The target is the HRDC domain-containing protein from Flavobacterium sp., and the binder is an 80-residue minibinder.

Target sequence: MKTQKSENRLQQDDLTIDELKTFKALRSWRNDLAEKLNWSAFRICHNSHLLEIAKKNPKTFSELENISSFGKARAEKYGDDIILVLNSFKQI

Starting binder sequence: NHHRLFQRLKREYRSIREPIKRRLNALQARLARLLSRSSSPEDRARIIARFARPIAILQAEISVLDSLRDAIESAEPAAQ

Predicted starting complex, target first:
């Protein structure tokens, strides 16, 4: 009940330390790509997308695609890169 | 003209971040090569310990810069 309210989006405070590390790695990747394309970072995706990905920790492209706020179009464009980041971070 | 200000801020952000990212990538690649050639857990632990602090420092610097980019883009009217 204390935190039961509208769940319109995740915040960094909702993440564990490991999930926050994952979020920071994903944000670093997105900002790398934004620099290469000379784009605003949110044109690739929003921090709210990266927070949700870090929390859900999709193991496969299909799981990533099913994160509805992220959507199939972004998954098709960026999904391989995102899964690589998740796998490289999660490597023991 | 705040478009020029934000373009300047983004350019300065890029110029600071790029060499840090290059160095981080180089250290991570070197670590990976050393680990791939290591056969003993003791050697692997020693190698990881040698690289841990330099990598963590560079990662912290990148995280600060990425937070700064968030602030720049949040304040930029055209980005809204």
């Amino acid at each position: 009940m204390k935190t039961q309210k509208s769940e319109n989006r995740l915040q960094q405070d909702d993440l564990t330390i490991d999930e926050l590390k994952t979020f920071k790695a994903l944000r670093s990747w997105r900002n790398d790509l934004a620099e290469k394309l000379n784009w605003s970072a949110f044109r690739i995706c929003h921090n709210s997308h990266l927070l949700e990905i870090a929390k859900k920790n999709p193991k496969t492209f299909s799981e990533l695609e099913n994160i509805s706020s992220f959507g199939k179009a972004r998954a098709e464009k960026y999904g391989d890169d995102i899964i690589l980041v998740l796998n490289s971070f999660k490597q023991i | 003209n705040h478009h020029r200000l934000f373009q300047r801020l983004k350019r300065e952000y890029r110029s600071i971040r790029e060499p840090i990212k290059r160095r981080l990538n180089a250290l991570q690649a070197r670590l990976a090569r050393l680990l791939s050639r290591s056969s003993s857990p003791e050697d692997r632990a020693r190698i990881i310990a040698r690289f841990a602090r330099p990598i963590a420092i560079l990662q912290a610097e990148i995280s600060v810069l990425d937070s700064l980019r968030d602030a720049i883009e949040s304040a930029e009217p055209a980005a809204q």

Everything said here about structure and binding was computed, by a model that scores predicted interfaces, and none of it was measured.

The first round began from the starting design and combined p.Arg14Tyr, in the binder's first helix, with p.Ala79Leu, near the end of its second. Arg14 had packed against the target's Glu35 and formed a salt bridge with it, while Ala79 had rested on the target's Phe42. The double variant scored far below the starting design, which therefore remained the current lead. The model settled on no reliable placement for it, so there were no new contacts to read. Tyrosine carries no positive charge to pair with Glu35, which may have contributed, but the round cannot separate that from the change at 79.

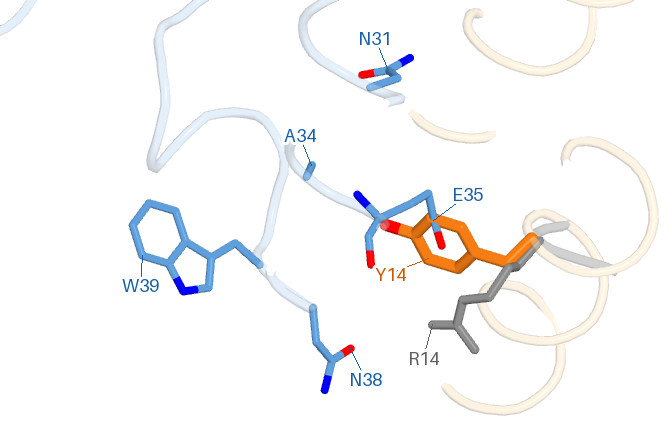
p.Arg14Tyr laid onto the earlier design's pose, near target residues Asn31, Glu35 and Trp39; the old side chain is gray, the new one orange and the target's residues blue. These views use one predicted model apiece and draw its polar contacts as dashes; the discussion ignores those that don't recur across predictions.

The next round made three substitutions in the second helix: p.Ile62Tyr, p.Arg69Gln and p.Ala79Gly. Ile62 had come only marginally near the target's Ser28. Arg69 had done much more, packing on Asn31 and Ala41, pairing with Glu35 and hydrogen-bonding to the backbone of Trp39. Ala79 had again lain against Phe42. Predicted binding was far weaker than the lead's, and the binder's position on the target became uncertain. Glutamine is polar but uncharged, so it could not have kept the salt bridge to Glu35; that is a plausible part of the loss, not a proven one.

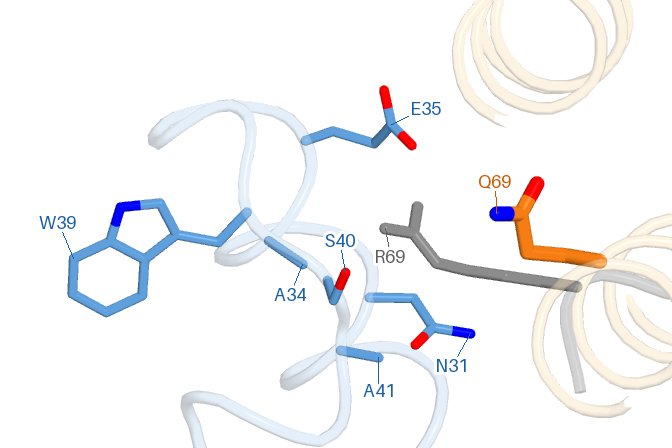
p.Arg69Gln laid onto the earlier design's pose, near target residues Asn31, Glu35, Trp39 and Ala41.

Position 69 was changed again in the following round, this time as p.Arg69Leu, together with p.Glu73Met one turn further along the same helix. In the lead, Glu73 packed on the target's Ser40 and Ala41 and hydrogen-bonded to the backbone of Ala41. The pair underperformed the lead in silico by a wide margin, and no dependable interface was predicted. Both substitutions replaced a charged side chain with a hydrophobic one, which probably left polar partners on the target unsatisfied.

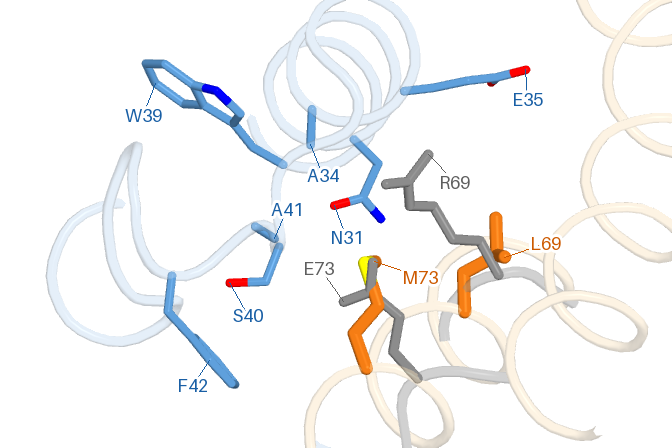
p.Arg69Leu and p.Glu73Met, near target residues Asn31, Glu35, Ser40 and Ala41.

Next came p.Arg17Glu, p.Arg69Phe and p.Ala79Val. Arg17, in the first helix, had hydrogen-bonded to both the side chain and the backbone of the target's Ser28 and formed a salt bridge with Asp32. Arg69 and Ala79 had the contacts already described. The triple variant ranked far below the lead, without a trustworthy bound arrangement. Placing a negative glutamate where arginine had faced Asp32 would be expected to replace attraction with repulsion, though the other two changes may share the blame.

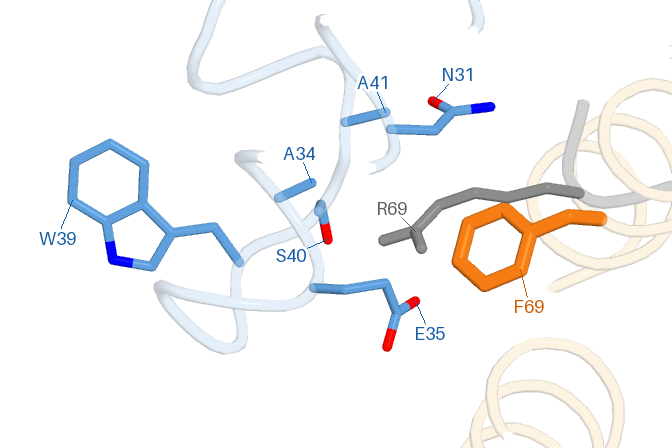
p.Arg69Phe laid onto the earlier design's pose, near target residues Asn31, Glu35, Trp39 and Ala41.

A milder change at the same first-helix position, p.Arg17Lys, was then joined to p.Asp70Gly in the second helix. Asp70 had formed salt bridges with the target's Arg27 and Arg30 and a hydrogen bond with Asn47. In the model, this version bound far more weakly than the lead, and its pose could not be relied on. Lysine keeps the positive charge, whereas glycine has no side chain with which to answer two arginines. The loss at 70 is therefore the easier one to explain, but the round does not isolate it.

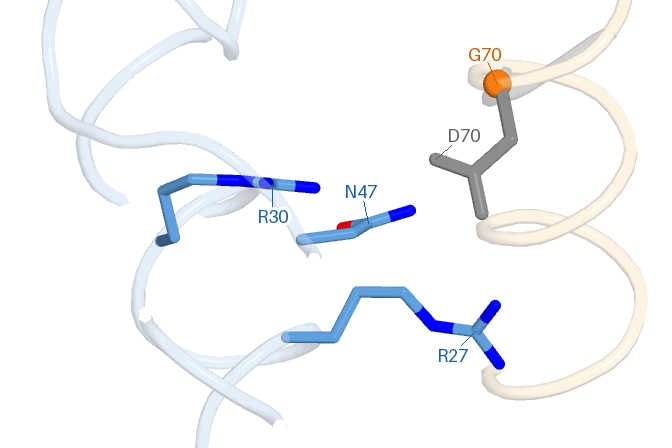
p.Asp70Gly laid onto the earlier design's pose, near target residues Arg27, Arg30 and Asn47.

The same two positions were altered together once more, as p.Arg17Thr and p.Asp70Ala. The lead's Arg17 still served Ser28 and Asp32, and its Asp70 still served Arg27, Arg30 and Asn47. The result scored far below the lead, with no firm prediction of how the two proteins would meet. Neither replacement is charged, so the salt bridges at both sites would have been forfeited.

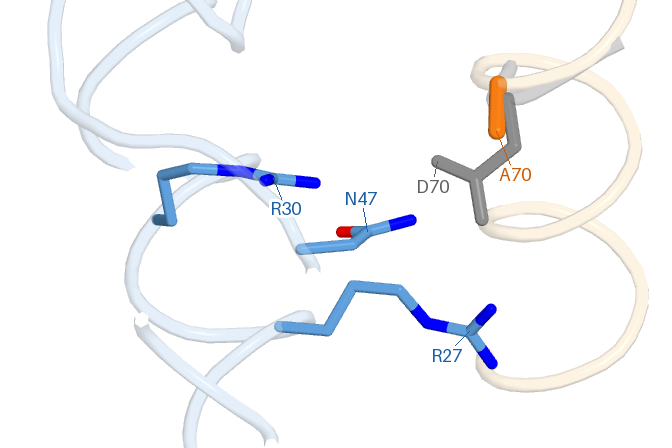
p.Asp70Ala laid onto the earlier design's pose, near target residues Arg27, Arg30 and Asn47.

In the next round p.Asp66Thr accompanied p.Asp70Asn. Asp66, one helical turn before Asp70, had packed on the target's Arg27 and Asn31 and hydrogen-bonded to Asn31. Predicted binding fell far short of the lead's, and the modelled complex was not convincing enough to yield contacts. Asparagine is close to aspartate in size but lacks its charge, so the outcome fits a need for negative charge opposite Arg27 and Arg30, with the caveat that position 66 changed too.

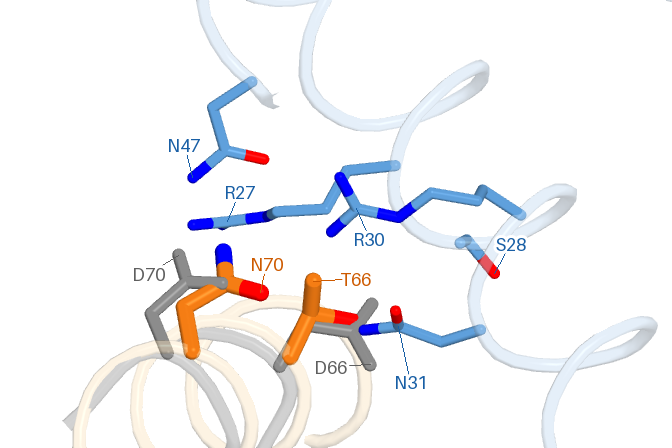
p.Asp66Thr and p.Asp70Asn laid onto the earlier design's pose, near target residues Arg27, Arg30, Asn31 and Asn47.

Another pairing at these positions followed: p.Asp66Glu, which keeps the charge on a longer side chain, and p.Asp70Ser, which gives the charge up. The contacts at stake were the same, with Arg27 and Asn31 for Asp66, and Arg27, Arg30 and Asn47 for Asp70. This variant, too, was outperformed in silico by a wide margin and had no well-defined binding mode. Serine's missing charge may explain much of it; whether glutamate at 66 was harmful or harmless cannot be told.

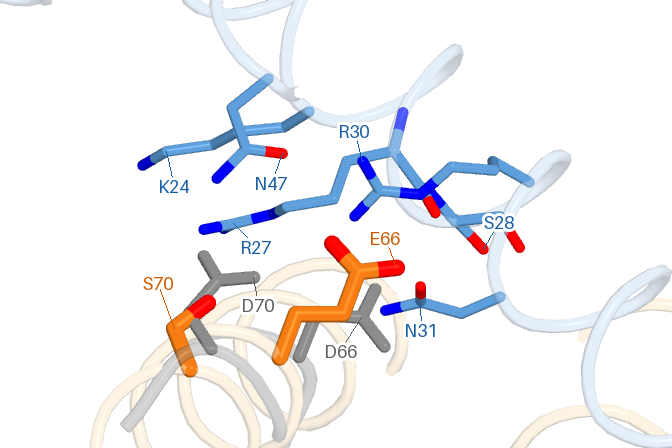
p.Asp66Glu and p.Asp70Ser laid onto the earlier design's pose, near target residues Arg27, Arg30, Asn31 and Asn47.

Attention then moved to the first helix, with p.Arg17Phe and p.Lys21Glu. Lys21 sat one turn after Arg17 and worked beside it, hydrogen-bonding to Ser28 and both packing on and pairing with Asp32. The double variant ranked far below the lead, and the model could not place it with confidence. Between them, the substitutions removed two positive charges near Asp32 and added a negative one, so electrostatic repulsion is a reasonable inference.

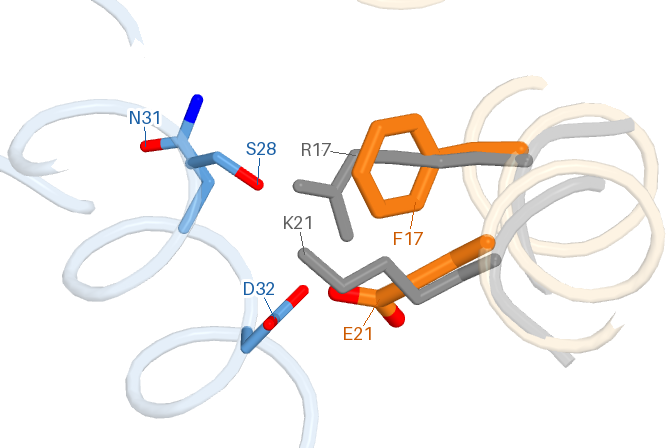
p.Arg17Phe and p.Lys21Glu laid onto the earlier design's pose, near target residues Ser28, Asn31 and Asp32.

The following round altered two first-helix residues that had no steady contact with the target: p.Glu12Gly and p.Glu18Gln. This version scored above the lead and replaced it, so Gly12 and Gln18 were carried forward. Neither new residue touched the target, and the binder's Tyr13 even lost its packing on Glu35. The contacts do not explain the gain.

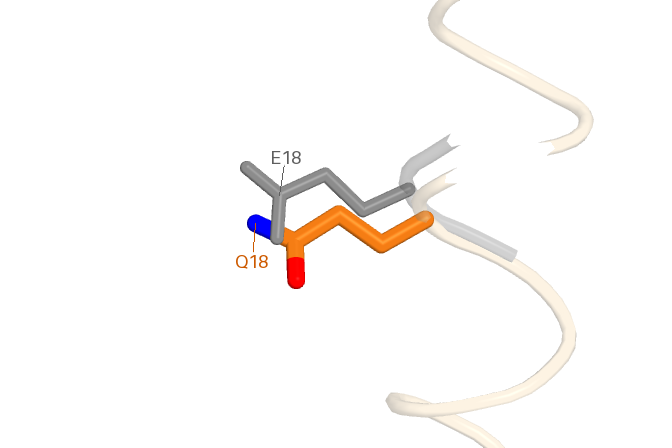
p.Glu18Gln, with no target residue close enough to be drawn.

Starting from that new lead, the next round combined p.Leu31Arg, late in the first helix, with p.Ser67Asp in the second. Leu31 had packed on the target's Ile92, and Ser67 had hydrogen-bonded to Arg27. Predicted binding was stronger, and both substitutions were kept. Asp67 now formed a salt bridge with Arg27, while Arg31 held no steady contact and a hydrogen bond from the binder's Ser63 to Arg27 disappeared. A negative charge facing Arg27 is the likeliest source of the improvement, although the two changes were never tested apart.

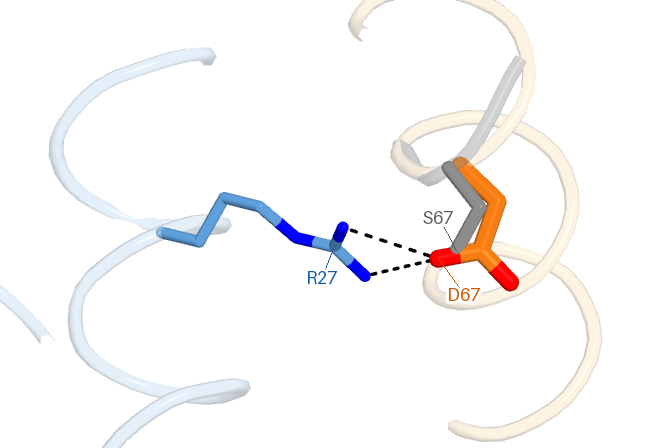
p.Ser67Asp, near target residue Arg27.

Three residues without steady target contacts were changed next: p.Ala26Pro in the first helix, and p.Ser74Ala and p.Pro77Met in the second. The variant outperformed the lead in silico and took its place, with all three substitutions retained. None of the new side chains reached the target. Elsewhere, the binder's Leu35 gained packing on Gln91, and Lys21 lost its packing on Asp32 but kept its salt bridge. These small shifts do not clearly account for the better score.

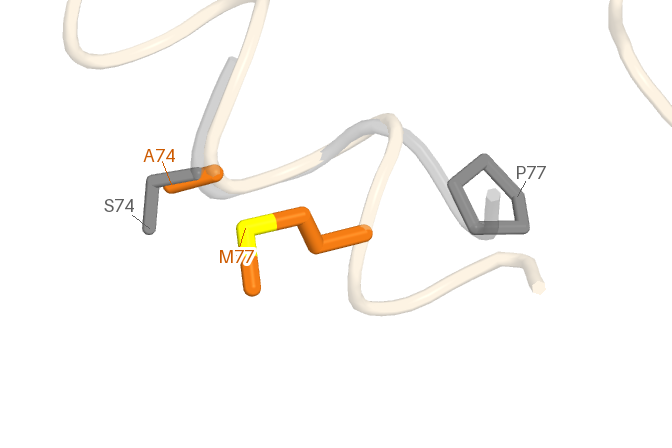
p.Ser74Ala and p.Pro77Met, with no target residue close enough to be drawn.

The new lead was then given p.Leu35Thr, affecting the residue that had just begun to pack on Gln91, and p.Arg69Asp, at the position that paired with Glu35 and hydrogen-bonded to the backbone of Trp39. The score was about level with the lead's, so the lead stood and neither change was kept. Thr35 lost the contact with Gln91, and Asp69 came only marginally near Asn31 and Ala41. Arg14 gave up its salt bridge with Glu35 but gained hydrogen bonds to Asn38 and the backbone of Trp39. Arg17 also packed on Asn31, while Arg31 lost packing on Ile92. The gains may have offset the losses.

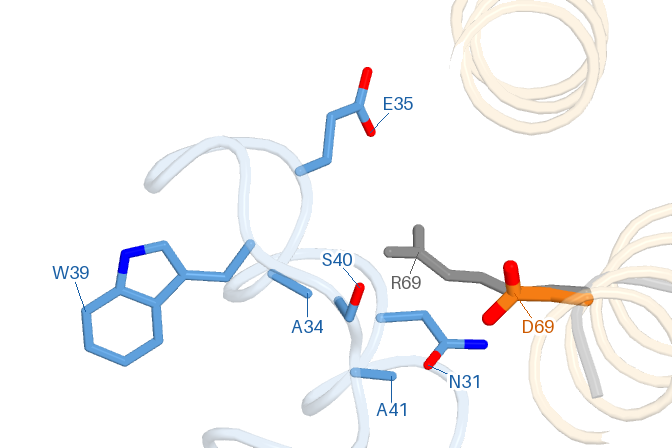
p.Arg69Asp, near target residues Asn31, Glu35, Trp39 and Ala41.

Returning to two familiar contact positions, the next round paired p.Arg17Ala with p.Asp66Leu. Arg17 still held Ser28 and Asp32, and Asp66 still packed on Arg27 and Asn31 and hydrogen-bonded to Asn31. Predicted binding was far weaker than the lead's, with no credible docked arrangement. Both replacements are nonpolar and could not have supplied the lost polar contacts.

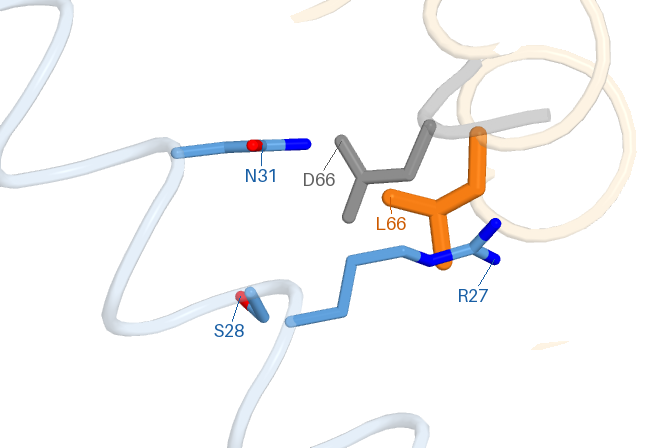
p.Asp66Leu laid onto the earlier design's pose, near target residues Arg27, Ser28 and Asn31.

The first helix next received p.Lys10Tyr and p.Lys21Met. Lys10 had approached Ser40 only loosely, whereas Lys21 had hydrogen-bonded to Ser28 and paired with Asp32. The variant scored below the lead, a plain loss but not a collapse, and was set aside. Met21 still packed on Asp32 but could form no salt bridge with it, and Tyr10 had no steady contact. Arg69's hydrogen bond to the Trp39 backbone, Asp70's salt bridge with Arg30 and Glu73's packing on Ser40 were also lost. The missing charge at 21 probably mattered, though position 10 had changed as well.

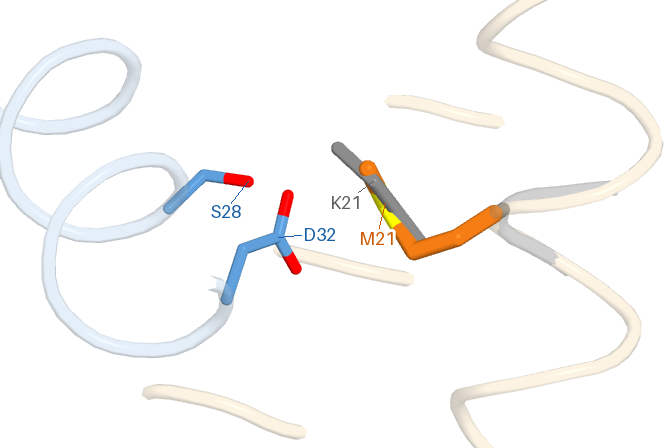
p.Lys21Met, near target residues Ser28 and Asp32.

The last round tested p.Asp70Tyr with p.Glu73Leu. Asp70 had paired with Arg27 and Arg30 and hydrogen-bonded to Asn47; Glu73 had packed on Ser40 and Ala41 and hydrogen-bonded to the backbone of Ala41. The pair fell far below the lead, and no clear interface was predicted. Losing two negative side chains, one of them facing two arginines, is a likely contributor.

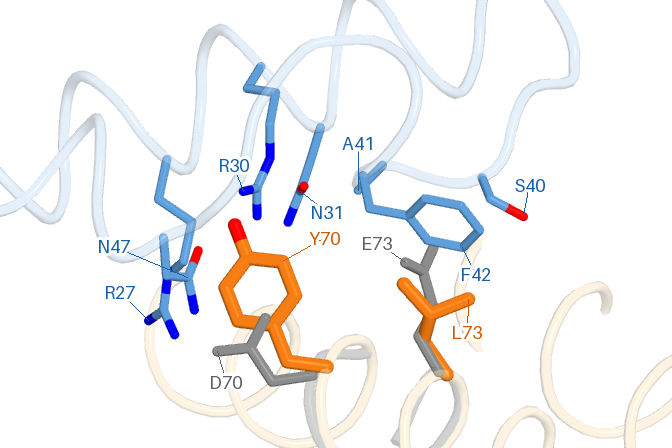
p.Asp70Tyr and p.Glu73Leu laid onto the earlier design's pose, near target residues Arg27, Arg30, Ala41 and Asn47.

The best design overall was therefore the one carrying p.Glu12Gly, p.Glu18Gln, p.Ala26Pro, p.Leu31Arg, p.Ser67Asp, p.Ser74Ala and p.Pro77Met. It scored far above the starting design, with a confidently predicted interface.

Final binder sequence: NHHRLFQRLKRGYRSIRQPIKRRLNPLQARRARLLSRSSSPEDRARIIARFARPIAILQAEISVLDDLRDAIEAAEMAAQ

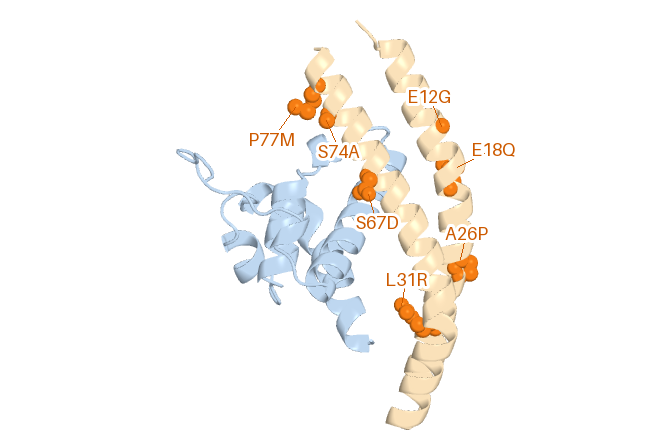
The whole final complex, with the target in pale blue, the binder in pale orange and the side chains that differ from the start as orange spheres.

For this target, the predictions favor a binder whose charges complement the surface. On the first helix, Arg17 and Lys21 place positive charge near Asp32 and hydrogen-bond to Ser28. All five replacements tried at 17 came in variants that scored far lower, even lysine, though always beside another change. At 21, glutamate and methionine also appeared only in weaker-scoring variants. Arg14 pairs with Glu35, and its one replacement, tyrosine, fared badly in company.

On the second helix, negative side chains suit the target's arginines. Asp70 faces Arg27 and Arg30, and none of its five replacements, all uncharged, appeared in a successful variant. Asp66 is best kept as it is, with Asp67 as a promising addition beside it. Glu73 serves Ser40 and Ala41, and hydrophobic replacements there are best avoided. Arg69 is less clear-cut: glutamine, leucine and phenylalanine accompanied large losses, yet aspartate, alongside Thr35, left the score about level.

Finally, substitutions away from the interface deserve a place, since two of the three improvements came from residues without steady target contacts. Because every round changed more than one residue, these are preferences to test singly, not settled rules.